# Side-chain swaps in an antibody Fv against a nickel-responsive regulator

The target is a nickel-responsive regulator from unclassified Candidatus Bathyarchaeota.

Target sequence: MRAAQKYKTVAIPVKLWDEISRVVEASGVYNNEAEFIRDAIRSKLGEVSIVTMRGIPEEKVEEEIINYIRERGKAYPSDITADLGIPYFTVTGVIQKLVEKGTLEPAEER

Starting Fv, numbered sequentially along each chain: VH: EVQLVESGGGLVQPGGSLRLSCAASGFSLGDYGIHWVRQAPGQGLEWVAYISLFLRKTSYADSVKGRFTISADTSKNTAYLQMNSLRAEDTAVYYCARGSGIFQIAGSGPALKYWGQGTLVTVSS VL: DIQMTQSPSSLSASVGDRVTITCRASQSIGDYLAWYQQKPGKAPKLLIYSASSLQSGVPSRFSGSRSGTDFTLTISSLQPEDFATYYCQQSDSVNFIYTFGQGTKVEIK

A model of the two together, with the target as the first chain:
Amino acid sequence: MRAAQKYKTVAIPVKLWDEISRVVEASGVYNNEAEFIRDAIRSKLGEVSIVTMRGIPEEKVEEEIINYIRERGKAYPSDITADLGIPYFTVTGVIQKLVEKGTLEPAEER
Amino acid sequence: EVQLVESGGGLVQPGGSLRLSCAASGFSLGDYGIHWVRQAPGQGLEWVAYISLFLRKTSYADSVKGRFTISADTSKNTAYLQMNSLRAEDTAVYYCARGSGIFQIAGSGPALKYWGQGTLVTVSS
Amino acid sequence: DIQMTQSPSSLSASVGDRVTITCRASQSIGDYLAWYQQKPGKAPKLLIYSASSLQSGVPSRFSGSRSGTDFTLTISSLQPEDFATYYCQQSDSVNFIYTFGQGTKVEIK
Repeated sequence: MRAAQKYKTVAIPVKLWDEISRVVEASGVYNNEAEFIRDAIRSKLGEVSIVTMRGIPEEKVEEEIINYIRERGKAYPSDITADLGIPYFTVTGVIQKLVEKGTLEPAEER
Repeated sequence: EVQLVESGGGLVQPGGSLRLSCAASGFSLGDYGIHWVRQAPGQGLEWVAYISLFLRKTSYADSVKGRFTISADTSKNTAYLQMNSLRAEDTAVYYCARGSGIFQIAGSGPALKYWGQGTLVTVSS
Repeated sequence: DIQMTQSPSSLSASVGDRVTITCRASQSIGDYLAWYQQKPGKAPKLLIYSASSLQSGVPSRFSGSRSGTDFTLTISSLQPEDFATYYCQQSDSVNFIYTFGQGTKVEIK
């Protein structure tokens, strides 16, 4: 089934684009500049969401996510957002950090 | 519903290059990682490479480091394996397999449930 | 990379036999081991993950166990459809490196 295509465009200054191109070539992870840009935007959204969450310190958010996963055994990032009301890109950013630390890992689906 | 389809295999000369594709459906490569695993004729399985855009992680078997590059494009929901400086011993059926998109407390490790049907690469004069 | 050594490389058995396949890791890997079945011309099929957890839809005659760095796949009563090659595979969730054993071909007499 073909999914609906929902994309917007933005102009990128040439000097900035050239810097992105150099990173894409050097890293080898990104297939093209667009994939790098999408990843950078997701990262920034996670940072901004953390900064704008009032009344909940970052380490408290980590603790809540860990406890949620411990209680349920495993979880998708979207389940955590739905059940705890933590913005999605904050959840993904915390999970990325916890995997890097060795606290969390990918799990096999049932 | 989860499907992986490899393509891009074929005959190539030693020292040549080839790019394999792994088209994914039923899930997003933004959320799930992809592995490449190969099997030489009459031989066992050999893990080749891994990518997760979610985790910002790539990894490679020592046998292919510096020659192979794994990448992914979420707009096409396709992963790629760029193979350079090919050798006769790279002759194999190349499978892609889906990594995991769900997370747990560390200690048990994931496994590869979903596989494609493979694409044949032959490196021969 | 961690080396995974399977034994035996092949075996022949009769329907109803108990079959045991062993996989040894070159260093400690905890429970980070999976077992796969592969039939000719097909992609591998996951049987066991986390050393001993049975994948959904896999018959209960299959089981996995660990003793230190030695891992065992057991088929309690071999069936005609179990003719296949079996692979162990370790996962390293820190470095995201994966290694397969050499495989064990099981032939039905």

Every structure and effect described here comes from computational prediction, and none has been confirmed by experiment.

## 1. Heavy Q104R

Carrying heavy Q104R, the modelled complex appears far less stable than with the starting design, which remains the current lead. In CDR-H3, heavy Q104 lies against target K74, E105 and A107 and hydrogen-bonds to E105 through both backbone and side chain. Arginine might seem a natural partner for glutamate, yet the variant cannot be placed reliably. Its extra length, or its charge near target K74, may be responsible.

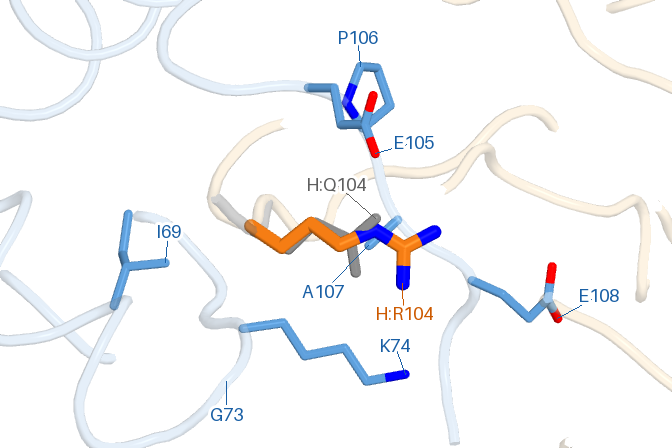
Heavy Q104R near target K74, E105 and A107, with the old side chain gray, the new one orange and target residues blue. In every panel, a dashed line is a polar contact in that particular model; only those that persist from model to model count as bonds in the text.

## 2. Heavy L53P and F103L

With heavy L53P and F103L, predicted engagement of the target wanes sharply, leaving no dependable binding mode. Heavy L53 in CDR-H2 originally touches target E35, while heavy F103 in CDR-H3 occupies a hydrophobic patch of target P77, I95, V99 and P106. Proline could distort CDR-H2 and leucine could underfill the patch, but their effects cannot be separated.

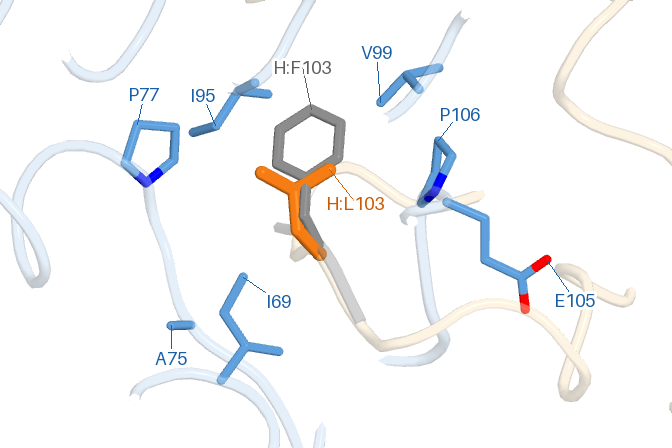
Heavy F103L among target P77, I95, V99 and P106.

## 3. Heavy Y32N and S108P

The predicted outcome of heavy Y32N with S108P is a large loss of binding. In the current lead, heavy Y32 in CDR-H1 hydrogen-bonds to target E109, and the backbone of heavy S108 in CDR-H3 to target E105. Asparagine may fall short, and proline has no amide hydrogen to donate. Either could explain why the variant's placement is uncertain.

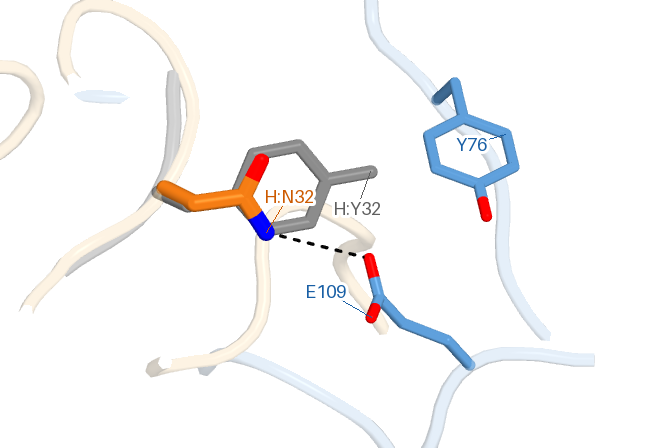
Heavy Y32N beside target Y76 and E109.

## 4. Heavy P110W and A111P

Heavy P110W and A111P together seem to hurt predicted binding severely. Before these CDR-H3 swaps, heavy P110 rests on target P106 and the heavy A111 backbone bonds to target E108. Afterward no convincing arrangement emerges, perhaps because tryptophan crowds the site or proline disrupts the backbone bond.

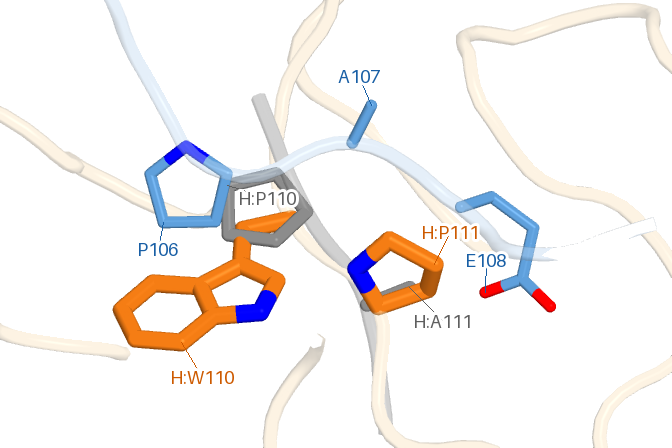
Heavy P110W and A111P along target P106, A107 and E108.

## 5. Heavy G109N

With heavy G109N, the computed complex looks much less stable than the current lead's, and its geometry is unresolved. Heavy G109 belongs to a CDR-H3 stretch, with G107 and S108, whose backbone hydrogen-bonds to target E105. Glycine's conformational freedom probably helps the loop curl around that carboxylate.

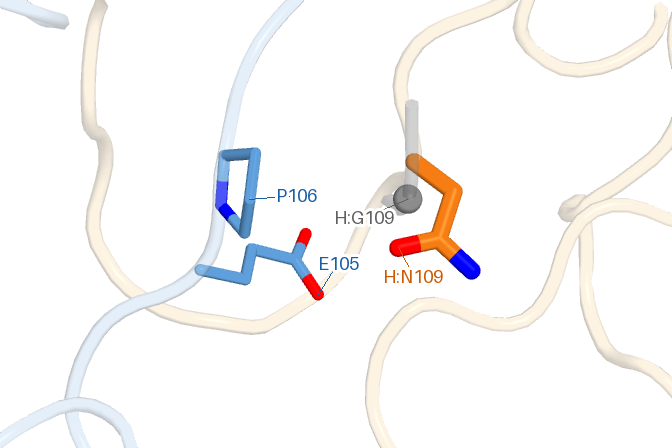
Heavy G109N near target E105 and P106.

## 6. Heavy S100Y

Engagement by the heavy S100Y variant is predicted to wane. This CDR-H3 serine contacts target P106 and A107 and hydrogen-bonds to the A107 backbone. Tyrosine keeps only the P106 contact, and light L46 parts from target E108. The larger residue apparently cannot put its hydroxyl where serine does.

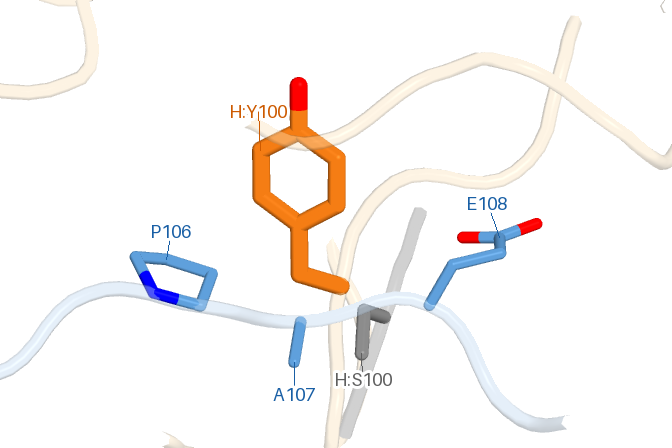
Heavy S100Y beside target P106, A107 and E108.

## 7. Heavy F103P

The computed result of heavy F103P is a major loss of binding, with no trustworthy placement. Besides covering the hydrophobic patch, heavy F103 pairs its backbone with that of target A75. Proline removes the aromatic ring and constrains the main chain, so it plausibly compromises both roles.

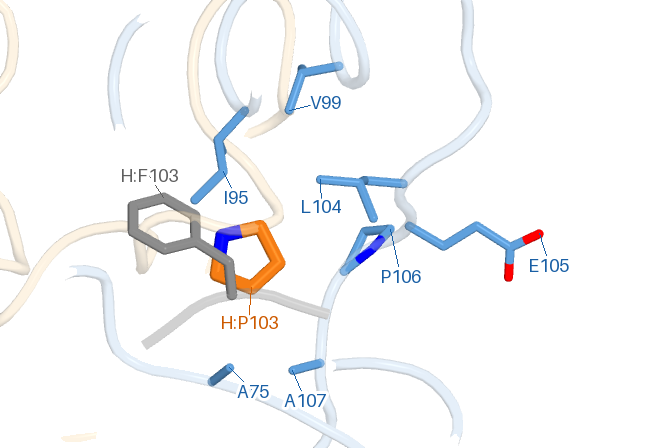
Heavy F103P with target A75, I95, V99 and P106.

## 8. Heavy Q104I and P110A

Combining heavy Q104I and P110A seems very damaging to predicted binding. Isoleucine cannot make glutamine's side-chain hydrogen bond to target E105, and alanine offers target P106 less surface than proline. The new contacts are too uncertain to read, and neither swap can be singled out.

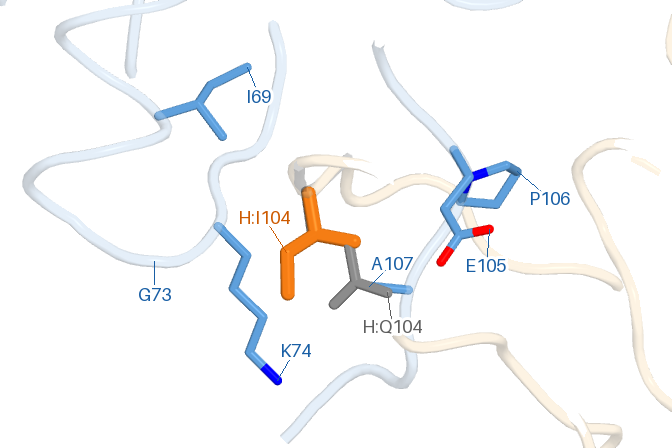
Heavy Q104I near target K74, E105 and A107.

## 9. Heavy G101I

Carrying heavy G101I, the modelled complex appears less stable than the current lead's. This CDR-H3 glycine only grazes target Y76 and P77, whereas isoleucine packs against both. Elsewhere, however, heavy L53 leaves target E35, and heavy S71 and D73 lose hydrogen bonds to target N31 and N32. The added bulk may shift the Fv at the expense of these other contacts.

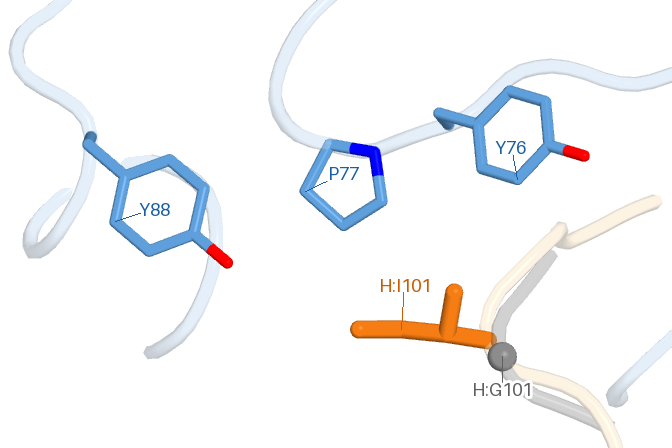
Heavy G101I beside target Y76, P77 and Y88.

## 10. Heavy L55D

With heavy L55D, predicted engagement falls steeply and the Fv finds no clear position. Heavy L55 in CDR-H2 normally leans on target V99. Aspartate probably pays a desolvation penalty against that nonpolar side chain.

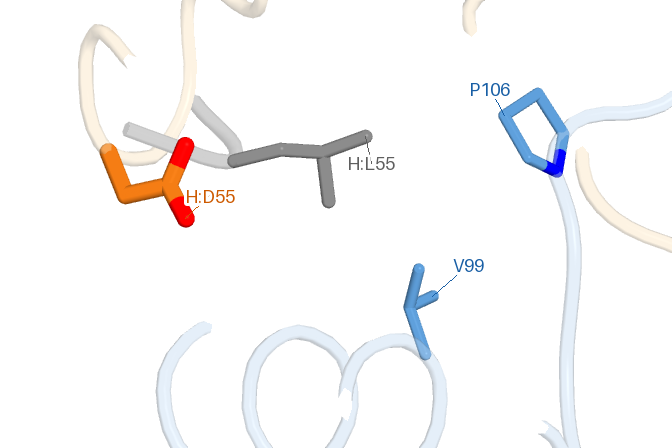
Heavy L55D near target V99 and P106, with the variant superimposed on the earlier design's pose.

## 11. Heavy F54Y

The expected outcome of heavy F54Y is a large loss of binding. Heavy F54 in CDR-H2 nestles among target P77, T92, I95 and Q96, with a backbone hydrogen bond to Q96. Tyrosine adds only a hydroxyl, yet no reliable complex results, suggesting that the site lacks room or a partner for it.

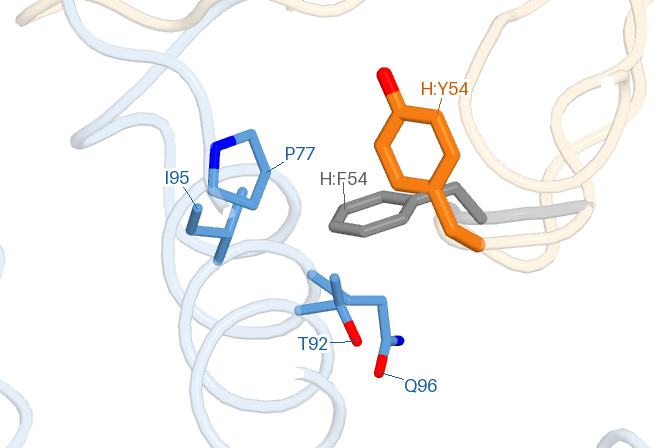
Heavy F54Y among target P77, T92, I95 and Q96.

## 12. Heavy Y32K and light S93Q

Heavy Y32K with light S93Q seems to help predicted binding, and this variant becomes the current lead. Lysine replaces tyrosine's hydrogen bond to target E109 with a salt bridge and packing. In CDR-L3, light S93 only skims target E105, whereas glutamine hydrogen-bonds to the target P106 backbone.

The heavy G101 backbone also gains a bond to target E109, although some contacts lapse, including that of heavy R56 with target S43. Charge pairing and longer reach may both contribute, but neither swap is tested alone.

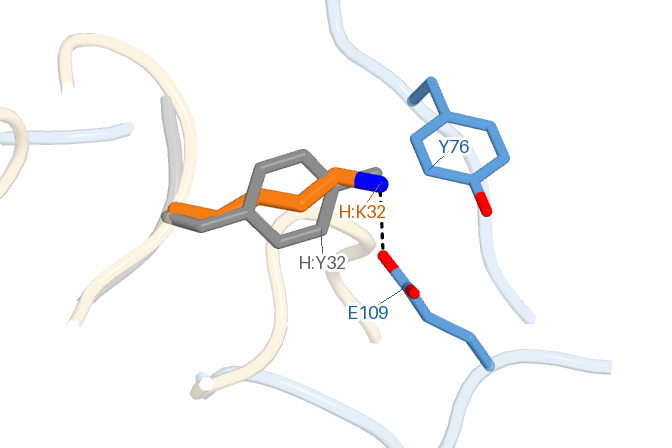
Heavy Y32K beside target Y76 and E109.

## 13. Heavy T58R and F103L

With heavy T58R and F103L, the computed complex appears far less stable than the current lead's and has no well-defined arrangement. Heavy T58 in CDR-H2 sits against target V29, where a long, charged arginine may fit poorly. Heavy F103L also features in variant 2, which casts suspicion on it without isolating its effect.

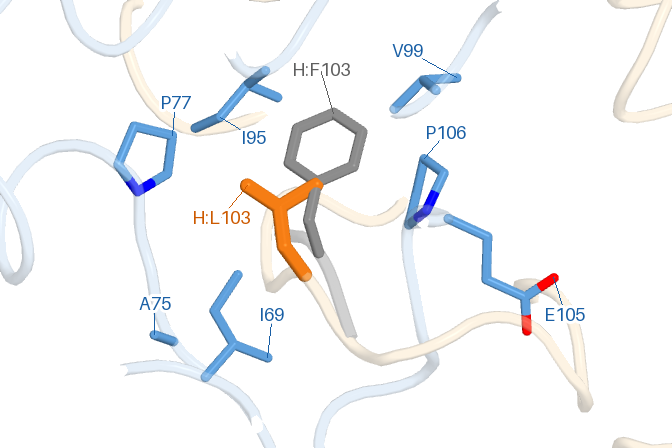
Heavy F103L with target A75, P77, I95, V99 and P106.

## 14. Light Y32R

Engagement by the light Y32R variant is predicted to intensify, making it the current lead. In CDR-L1, tyrosine's hydrogen bond and packing with target E105 give way to a salt bridge. Among other shifts, heavy Q104 gains a bond to the target P106 backbone, while heavy D73 loses its salt bridge to target R38. Matching the glutamate's charge is the likeliest source of the benefit.

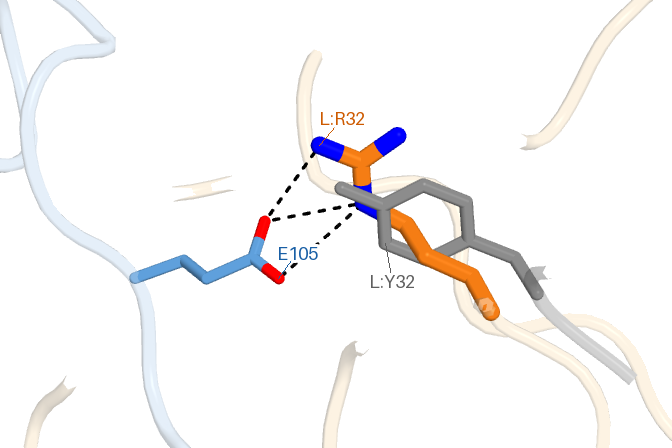
Light Y32R beside target E105.

## 15. Heavy P110S

The predicted outcome of heavy P110S is a gain in binding, and the swap joins the current lead. Proline at this stage touches target P106 and A107, while serine retains only A107. Light Q93 now packs against target P106 and re-forms its bond to that backbone, and the heavy I102 backbone bonds to target E109. A few contacts disappear, including the bond from heavy T74 to target R38. A smaller, more flexible residue may let its neighbours settle more favorably.

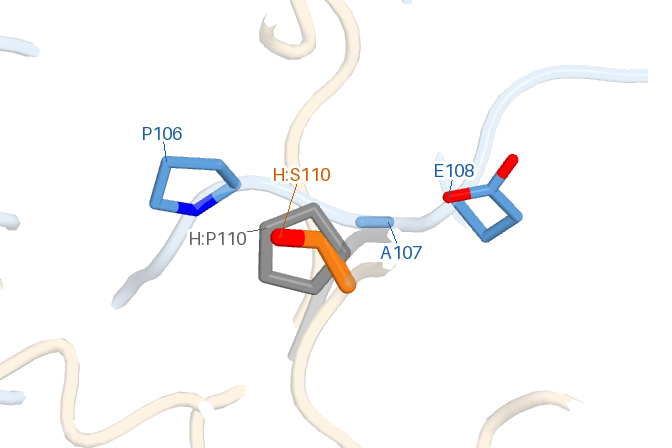
Heavy P110S along target P106, A107 and E108.

## 16. Heavy R56E

Heavy R56E seems neutral for predicted binding and is not carried forward. The CDR-H2 arginine forms a salt bridge with target D39, whereas glutamate merely brushes target Q96. Light F96 meanwhile gains contact with target V99. Perhaps the bridge contributes little, or the new packing compensates.

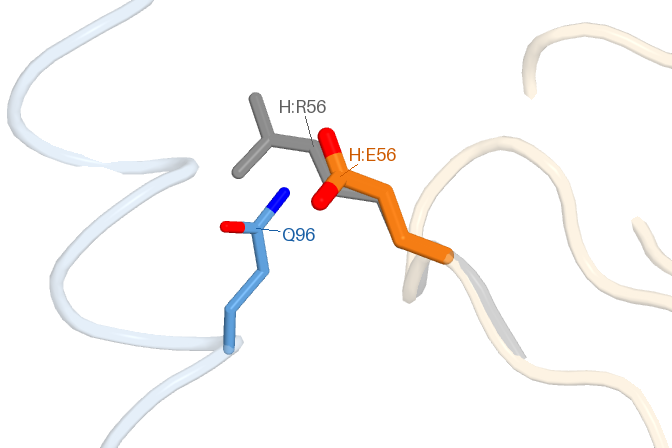
Heavy R56E near target Q96, with the old binder superimposed on the new pose.

## 17. Heavy G107D

Carrying heavy G107D, the modelled complex appears less stable, so the current lead stands. Glycine's backbone hydrogen bond to target E105 dwindles to a marginal contact, and heavy I102 loses its bond to target E109. Aspartate probably repels the nearby glutamate, strains the loop, or both.

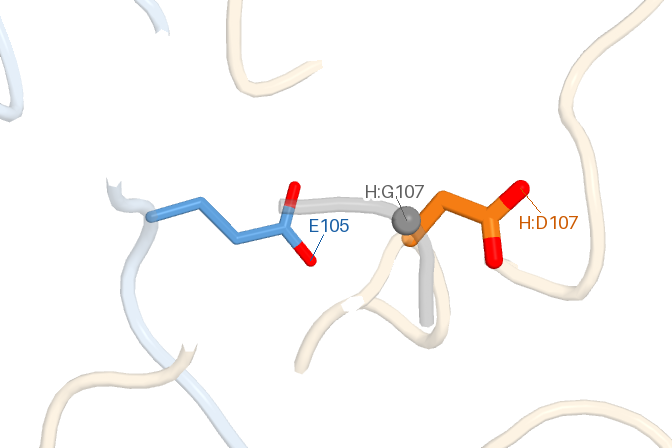
Heavy G107D beside target E105.

## The final design and what the target favors

The best design is variant 15, which carries heavy Y32K and P110S with light Y32R and S93Q. It is predicted to bind far better than the starting Fv.

Final sequence: VH: EVQLVESGGGLVQPGGSLRLSCAASGFSLGDKGIHWVRQAPGQGLEWVAYISLFLRKTSYADSVKGRFTISADTSKNTAYLQMNSLRAEDTAVYYCARGSGIFQIAGSGSALKYWGQGTLVTVSS VL: DIQMTQSPSSLSASVGDRVTITCRASQSIGDRLAWYQQKPGKAPKLLIYSASSLQSGVPSRFSGSRSGTDFTLTISSLQPEDFATYYCQQSDQVNFIYTFGQGTKVEIK

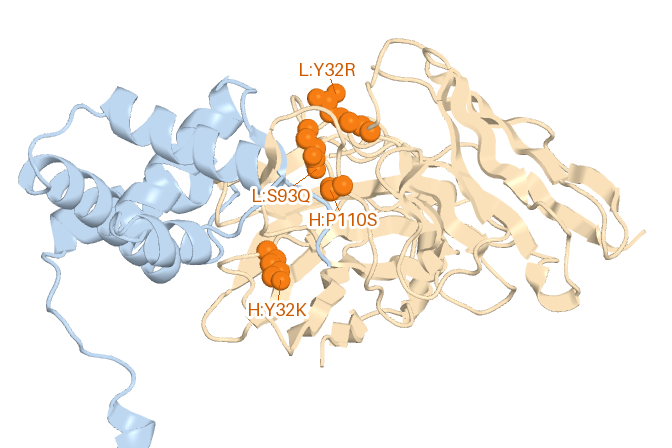
The final complex, with the target pale blue, the binder pale orange and side chains that differ from the start as orange spheres.

The predictions favor a binder whose CDR-H3 pairs backbone to backbone with target A75, T103, E105 and A107. They favor phenylalanine at heavy 54 and 103 and leucine at heavy 55 to cover the nonpolar surface around target P77, I95 and V99. Positive side chains at heavy 32 and light 32 appear to suit target E109 and E105, respectively, although the heavy lysine shares its evidence with glutamine at light 93. Charge pairing depends on position, since heavy 104 prefers glutamine to arginine and heavy 56 tolerates reversal.

Within CDR-H3, the predictions favor small residues around the anchors: serine at heavy 100 and 110, and glycine at heavy 101, 107 and 109. They argue against enlarging these residues, adding a hydroxyl or charge against the hydrophobic surface, or introducing proline where the backbone bonds to the target.